Scientist: The target is a heavy-metal-associated domain-containing protein from Rhizobacter sp., and the binder is a nanobody, numbered sequentially rather than by an antibody scheme.

Target sequence: MITFKVRDMFSSRSAGTIVKSVKALDSGARVRVNMETHSVEIEPSWARPDALREAIGKAGFTPGLAKVSPPKPPFASDVDLSLP

Starting nanobody: QVQLVESGGGLVQAGGSLRLSCAASGRTFSSYNMGWFRQAPGKEREFVAAIFSGDGFTYYADSVKGRFTISRDNAKNTVYLQMNSLKPEDTAVYYCAADSPGGWIYFDAEDYAYWGQGTQVTVSS

Computed backbone of the complex, before any changes:
Amino acid sequence: MITFKVRDMFSSRSAGTIVKSVKALDSGARVRVNMETHSVEIEPSWARPDALREAIGKAGFTPGLAKVSPPKPPFASDVDLSLP
Amino acid sequence: QVQLVESGGGLVQAGGSLRLSCAASGRTFSSYNMGWFRQAPGKEREFVAAIFSGDGFTYYADSVKGRFTISRDNAKNTVYLQMNSLKPEDTAVYYCAADSPGGWIYFDAEDYAYWGQGTQVTVSS
């Protein structure tokens, strides 16, 4: 998982623009956006961190340095110990 | 928890229109981002459209942009998909989906927590 801080991403429209640029580069990428932390989390299918950073820049935004971390499970996974 | 029920599917000729509805149960409907996905036979479920709970921003797959419109009515706990200029390649089961609350925006099916059972749309040539 590759995470960028995009501090100039102020709206859902900005998030949509960034995601469109990322998926245009890597159509198999999974993308999640946190509007409270200004974070773009990417699970690429093939794209390297540099290419992903460039795609966000081409969308008109200023991404921070790439943070590489272990893959996140999909949101539909319930990690709560008190399972229904 | 939220339950989602789609309706409004059917058979329509190419160039025609349909309006899908997704009725949601739950007191927190207005806090969920809502989306439409579709699945054609032998294909993976693909993103169609989303409407975000915060600023109400709408986002569309390129294949439907300009033809489909997503909207929501929070008073009725319902999200709609107006489908115009329908093509045979729009033939699929259409699914309504909701994400979990909490500041995240999801663009992929596997990240949505809640799903309807689907409604069939068939576009004849």

How does this design sit?

Colleague: All structures and binding outcomes here are computed, not measured. The binder's CDR3 runs along the target strand from Arg30 to Asn34, with backbone hydrogen bonds from Gly103 to target Met35 and from Ile105 to target Val33. Binder Asp108, Glu110 and Asp111 form salt bridges with target Lys23, Arg30 and Arg32. CDR2 covers the target helix near Ser12, and framework Asp62 pairs with target Lys20.

Scientist: The changes are all in the binder, each round building on the best design so far, the parent. What does Phe57→Tyr do in CDR2?

Colleague: It scores about level with the parent and is not kept. Either ring rests against target Ser12 and Arg13, and the hydroxyl finds no new partner.

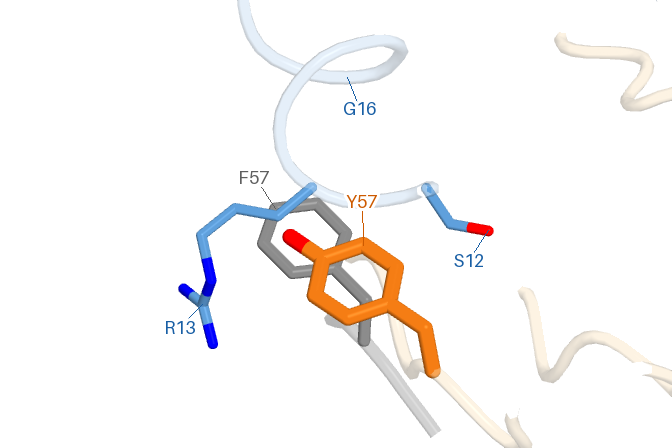
Phe57→Tyr beside target Ser12, Arg13 and Gly16, with the old side chain gray, the new one orange and target residues blue. The close-ups each come from a single predicted structure, whose polar contacts are dashed; the discussion ignores those that don't recur across predictions.

Scientist: And Asp111→Trp, in CDR3?

Colleague: That is predicted to impair binding, so Asp111 stays. The variant cannot be placed reliably, but the aspartate bridges target Arg30 and Arg32, and a bulky, neutral indole probably cannot replace that charge pairing.

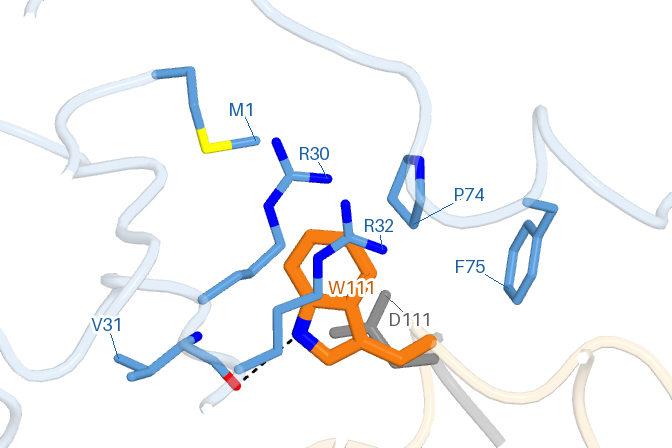
Asp111→Trp with target Arg30, Arg32, Pro74 and Phe75.

Scientist: What about Phe57→Trp/Tyr106→Leu?

Colleague: Predicted binding hardly moves, and the parent stands. Trp57 extends its reach to target Gly16, while Leu106 keeps the tyrosine's contacts with target Arg32 and Phe75. Binder Phe107 loses touch with target Gly16 and Val33, so gains and losses may cancel.

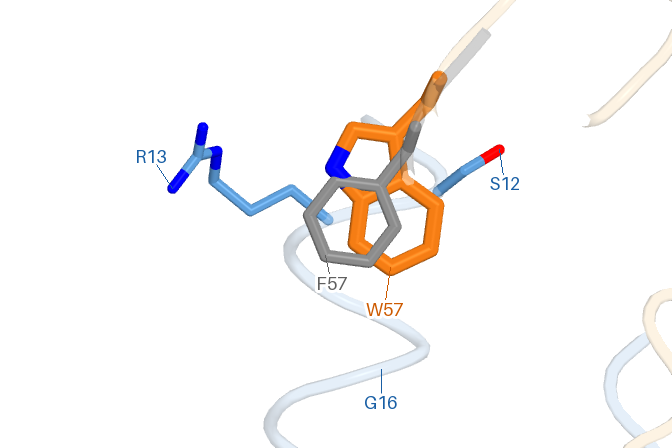
Phe57→Trp near target Ser12, Arg13 and Gly16.

Scientist: How does Trp104→Tyr/Tyr106→Trp fare?

Colleague: It is predicted to destabilize the complex severely and is dropped. In the parent, Trp104 lies across target Arg32, Val33, Asn34 and Glu41, with Tyr106 against Arg32 and Phe75. The variant's pose is uncertain. A smaller ring at 104 might cover too little, or a larger one at 106 might crowd the site.

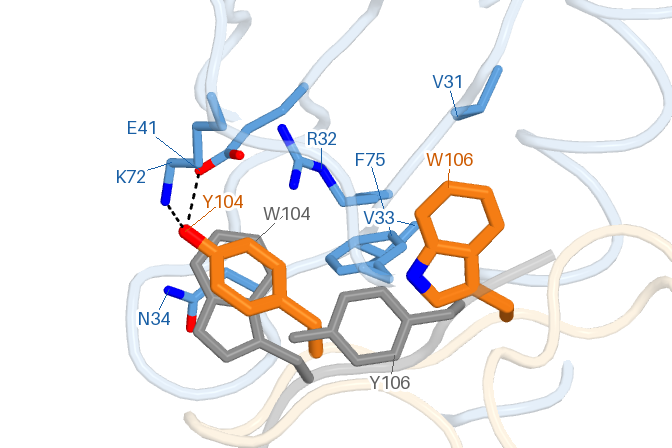
Trp104→Tyr/Tyr106→Trp with target Arg32, Val33, Asn34, Glu41 and Phe75.

Scientist: What happens with Ile105→Leu?

Colleague: It is predicted to bind far better and becomes the parent. Leucine keeps the contacts with target Ser12 and Met35 and the backbone bond to Val33. Elsewhere, binder Glu110 gains a backbone hydrogen bond with target Phe75, while binder Phe107 leaves target Gly16. Moving the side-chain branch farther from the backbone may let the loop settle more comfortably.

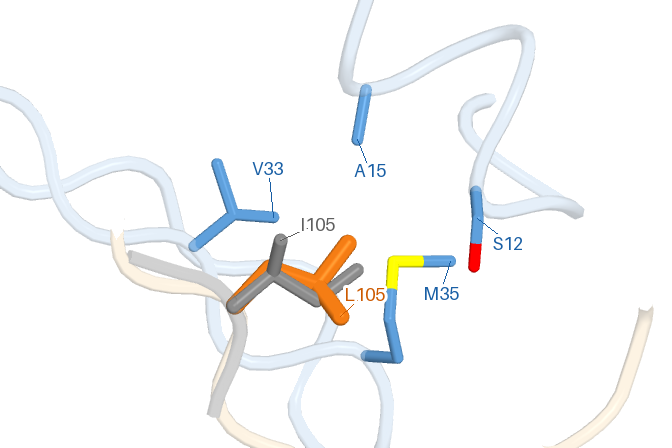
Ile105→Leu among target Ser12, Ala15, Val33 and Met35.

Scientist: Where does Phe57→Met/Asp108→Gly land?

Colleague: Far below the parent, which stays. In that parent, Phe57 covers target Ser12, Arg13 and Gly16, while Asp108 forms a salt bridge with target Lys23, leans on Arg30 and hydrogen-bonds to the backbone of Val31. Glycine has no side chain for those jobs, but without a dependable pose or separate variants, the blame cannot be divided.

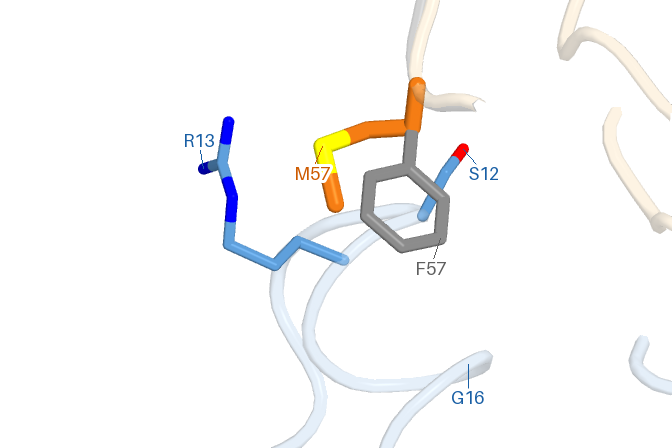
Phe57→Met near target Ser12, Arg13 and Gly16, with the variant overlaid on the earlier design's pose.

Scientist: And Asp108→Tyr by itself?

Colleague: The predicted effect is strongly negative, so Asp108 remains. Again no trustworthy pose emerges, but this time the loss belongs to one position. A short carboxylate seems suited to reaching both target Lys23 and the Val31 backbone, whereas tyrosine is long and uncharged.

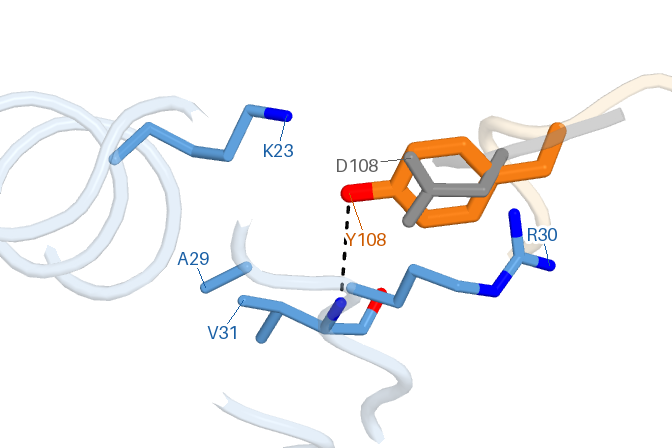
Asp108→Tyr with target Lys23, Ala29, Arg30 and Val31.

Scientist: What comes of Gly103→Phe/Leu105→Phe?

Colleague: The pair is predicted to bind much worse and is discarded. The backbone bonds to target Met35 and Val33 survive, Phe105 still meets target Ser12 and Met35, and Phe103 adds contact with target Glu36. The contacts alone do not explain the loss, though the rings may strain the loop.

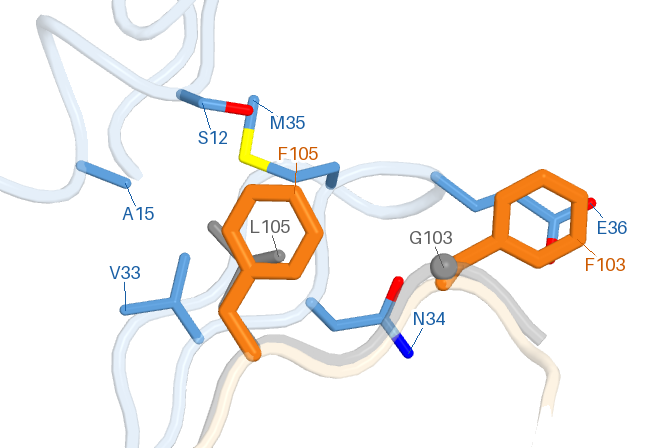
Gly103→Phe/Leu105→Phe with target Ser12, Val33, Asn34, Met35 and Glu36.

Scientist: What if Leu105→Phe comes alone?

Colleague: It scores below the parent, though less drastically than the pair, which suggests Phe103 adds its own penalty there. Isoleucine, leucine and phenylalanine all have the same target partners at 105, so shape probably decides between them. Leucine stays.

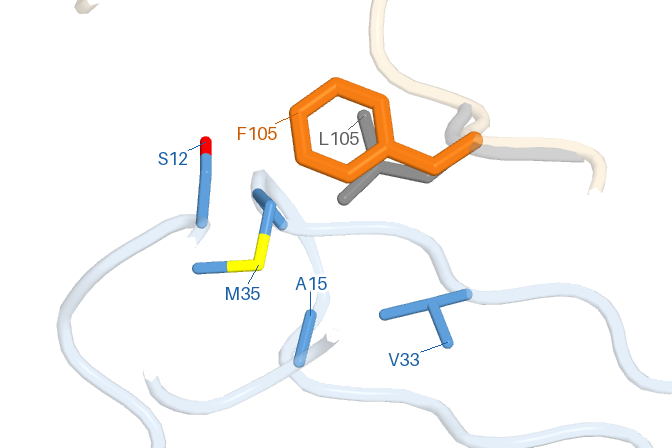
Leu105→Phe among target Ser12, Ala15, Val33 and Met35.

Scientist: How about Tyr112→Gln, farther along CDR3?

Colleague: It is predicted to impair binding sharply and is left behind. Both residues only graze target Phe75, so the interface offers no explanation. The tyrosine may support the loop's shape from within the binder.

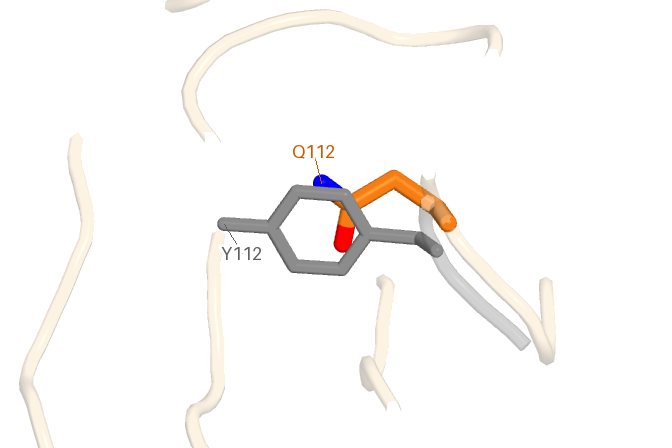
Tyr112→Gln, with no target residue near enough to be drawn.

Scientist: Back in CDR2, what does Phe52→Leu/Ser53→Val give?

Colleague: A large negative predicted effect, so neither is kept. Leu52 loses the ring's contact with target Ser12, and position 53 has no lasting target contact either way. Binder Asp55 also loses a hydrogen bond to Ser12, and binder Tyr59 comes away from target Lys20. The pair may disturb how CDR2 sits along the helix.

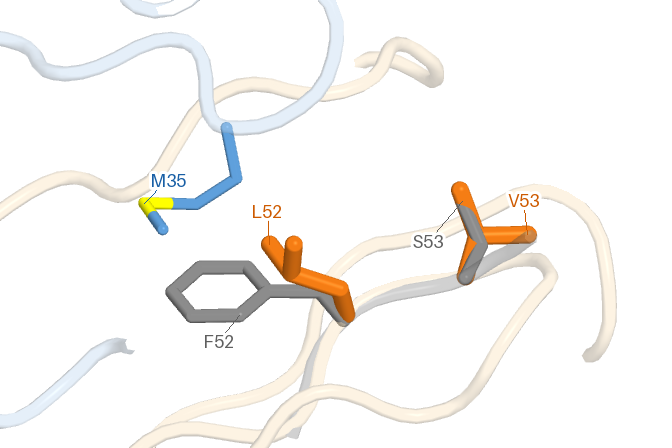
Phe52→Leu/Ser53→Val with target Met35, the old binder superimposed on the new pose.

Scientist: And Phe57→Ser/Glu110→Thr?

Colleague: Together they are predicted to destabilize the complex, and the parent holds. Ser57 merely brushes target Ser12 and Arg13. Thr110 hydrogen-bonds to target Arg30, but gives up the glutamate's salt bridge to it, the contact with Pro74 and the backbone bond with Phe75. Either shortened side chain could be responsible.

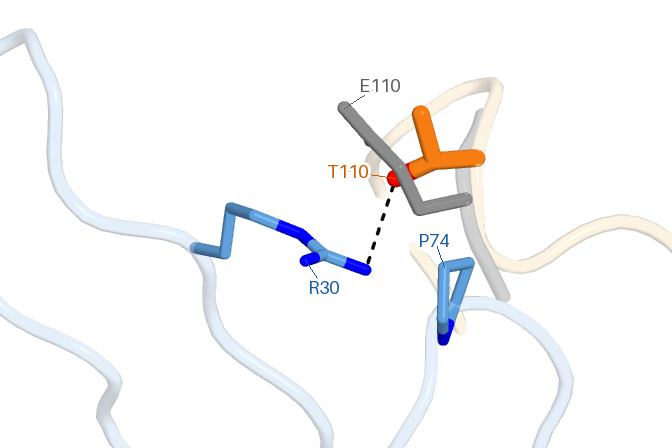
Glu110→Thr beside target Arg30 and Pro74.

Scientist: What does Phe57→Tyr do on the Leu105 parent?

Colleague: Here it is predicted to improve binding, and it is carried forward. Tyr57 lies against target Ser12 and Arg13 but gives up Gly16, so added contact is not the reason. The same change is neutral on the starting design, which suggests its value depends on the pose that comes with Leu105.

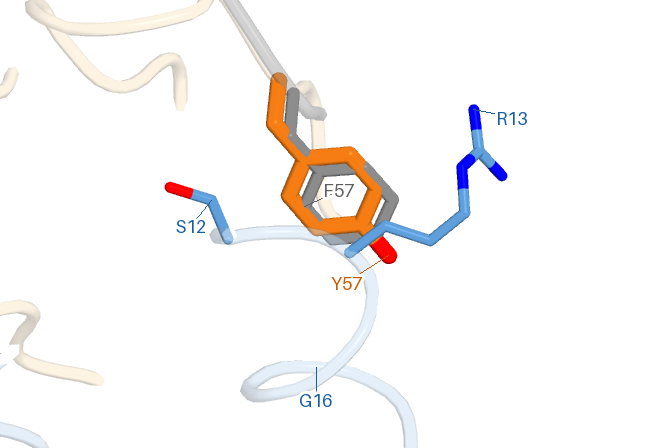
Phe57→Tyr alongside target Ser12, Arg13 and Gly16.

Scientist: What about Tyr32→His/Gly103→Pro, in CDR1 and CDR3?

Colleague: The pair is predicted to stabilize the complex, and both changes join the parent. Pro103 retains the backbone bond to target Met35 and nestles against Asn34 and Glu36. Its compact ring may stiffen the loop in a useful shape. Binder position 32 makes no consistent target contact before or after, but it could act indirectly, so proline cannot take sole credit.

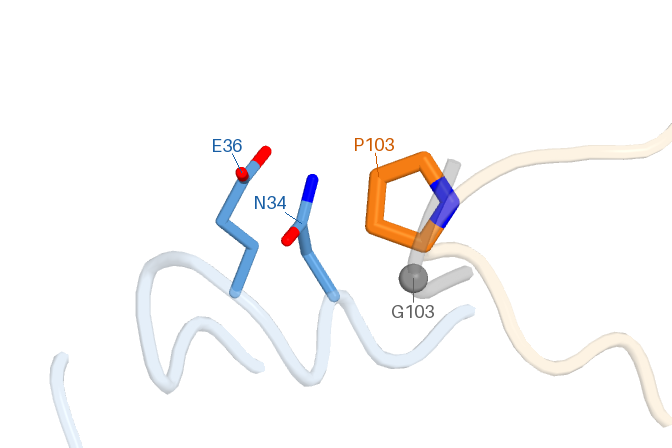
Gly103→Pro next to target Asn34 and Glu36.

Scientist: How does Trp104→Tyr/Tyr112→Val turn out?

Colleague: It scores far below the parent, with no reliable placement, and is set aside. It removes both the indole spanning target Arg32 to Asn34 and Glu41, and the tyrosine that skims target Phe75. Since replacing Tyr112 is costly even alone, this does not isolate the role of Trp104.

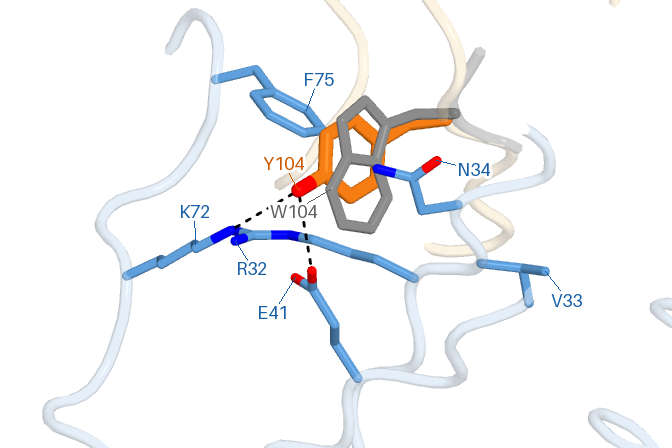
Trp104→Tyr with target Arg32, Val33, Asn34 and Glu41.

Scientist: And Ser100→Arg/Pro101→Glu, early in CDR3?

Colleague: The predicted effect is about neutral, so the parent is retained. Arg100 rests on target Phe75, which serine only brushes, and position 101 stays clear of the target. Neither new charge forms a salt bridge with it, which may be why little changes.

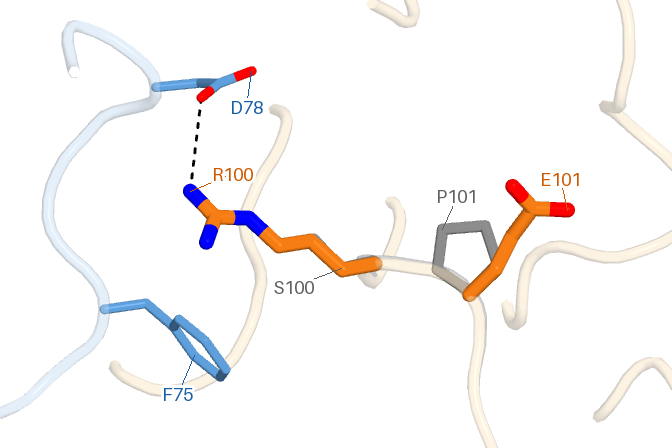
Ser100→Arg/Pro101→Glu near target Phe75 and Asp78.

Scientist: What does Gly54→Ile do in CDR2?

Colleague: It is predicted to bind about as well as the parent and is not adopted. Glycine makes no sustained target contact, and isoleucine only just reaches target Ser12, probably burying too little surface to matter.

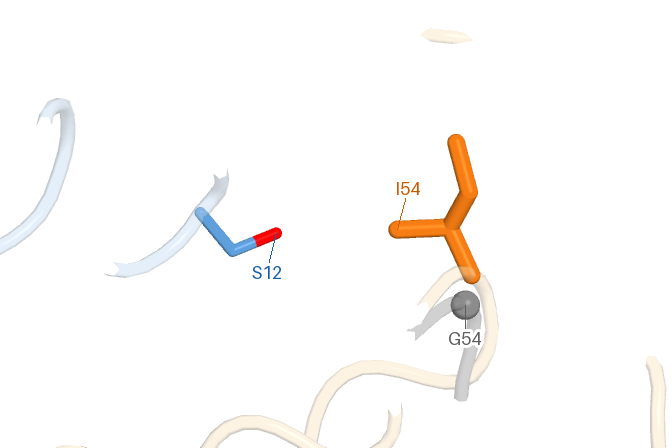
Gly54→Ile near target Ser12.

Scientist: Which design is best overall?

Colleague: The one carrying Tyr32→His/Phe57→Tyr/Gly103→Pro/Ile105→Leu. It is predicted to bind far better than the start, and its interface is modeled with confidence.

Final nanobody: QVQLVESGGGLVQAGGSLRLSCAASGRTFSSHNMGWFRQAPGKEREFVAAIFSGDGYTYYADSVKGRFTISRDNAKNTVYLQMNSLKPEDTAVYYCAADSPGPWLYFDAEDYAYWGQGTQVTVSS

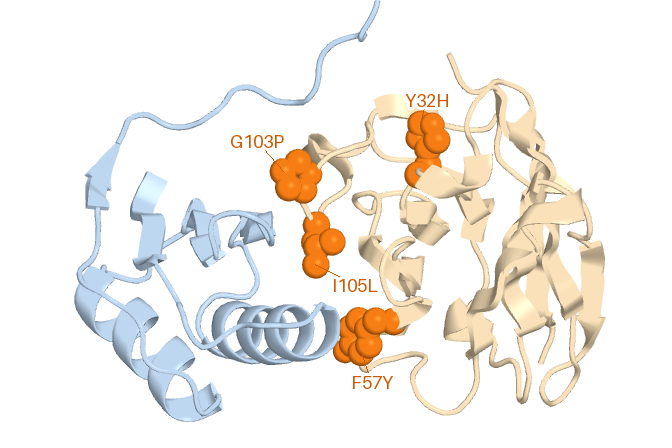
The whole final complex, with the target pale blue, the binder pale orange and side chains that differ from the start as orange spheres.

Scientist: So what does this target want from a binder?

Colleague: The predictions favor a CDR3 that hydrogen-bonds to the target backbone at Val31, Val33, Met35 and Phe75. The binder's Trp104 spreads over the strand, Phe107 meets target Val19, and leucine suits 105 better than isoleucine or phenylalanine. Proline fits at 103, though its gain comes paired with His32. Acidic side chains face the target's basic ones: Asp108 at Lys23, Asp111 at Arg30 and Arg32, Glu110 near Arg30, and Asp62 at Lys20. Along the helix, the favored binder has Asp55 hydrogen-bonding to target Ser12, with tyrosines at 57 and 59 covering the surface from Ser12 to Lys20.

The predictions argue against trading binder Asp108 or Asp111 for aromatics, putting phenylalanine at 105 alone or with another at 103, or altering Phe52 and Ser53 together. They also favor keeping Tyr112, which hardly reaches the target yet is costly to replace.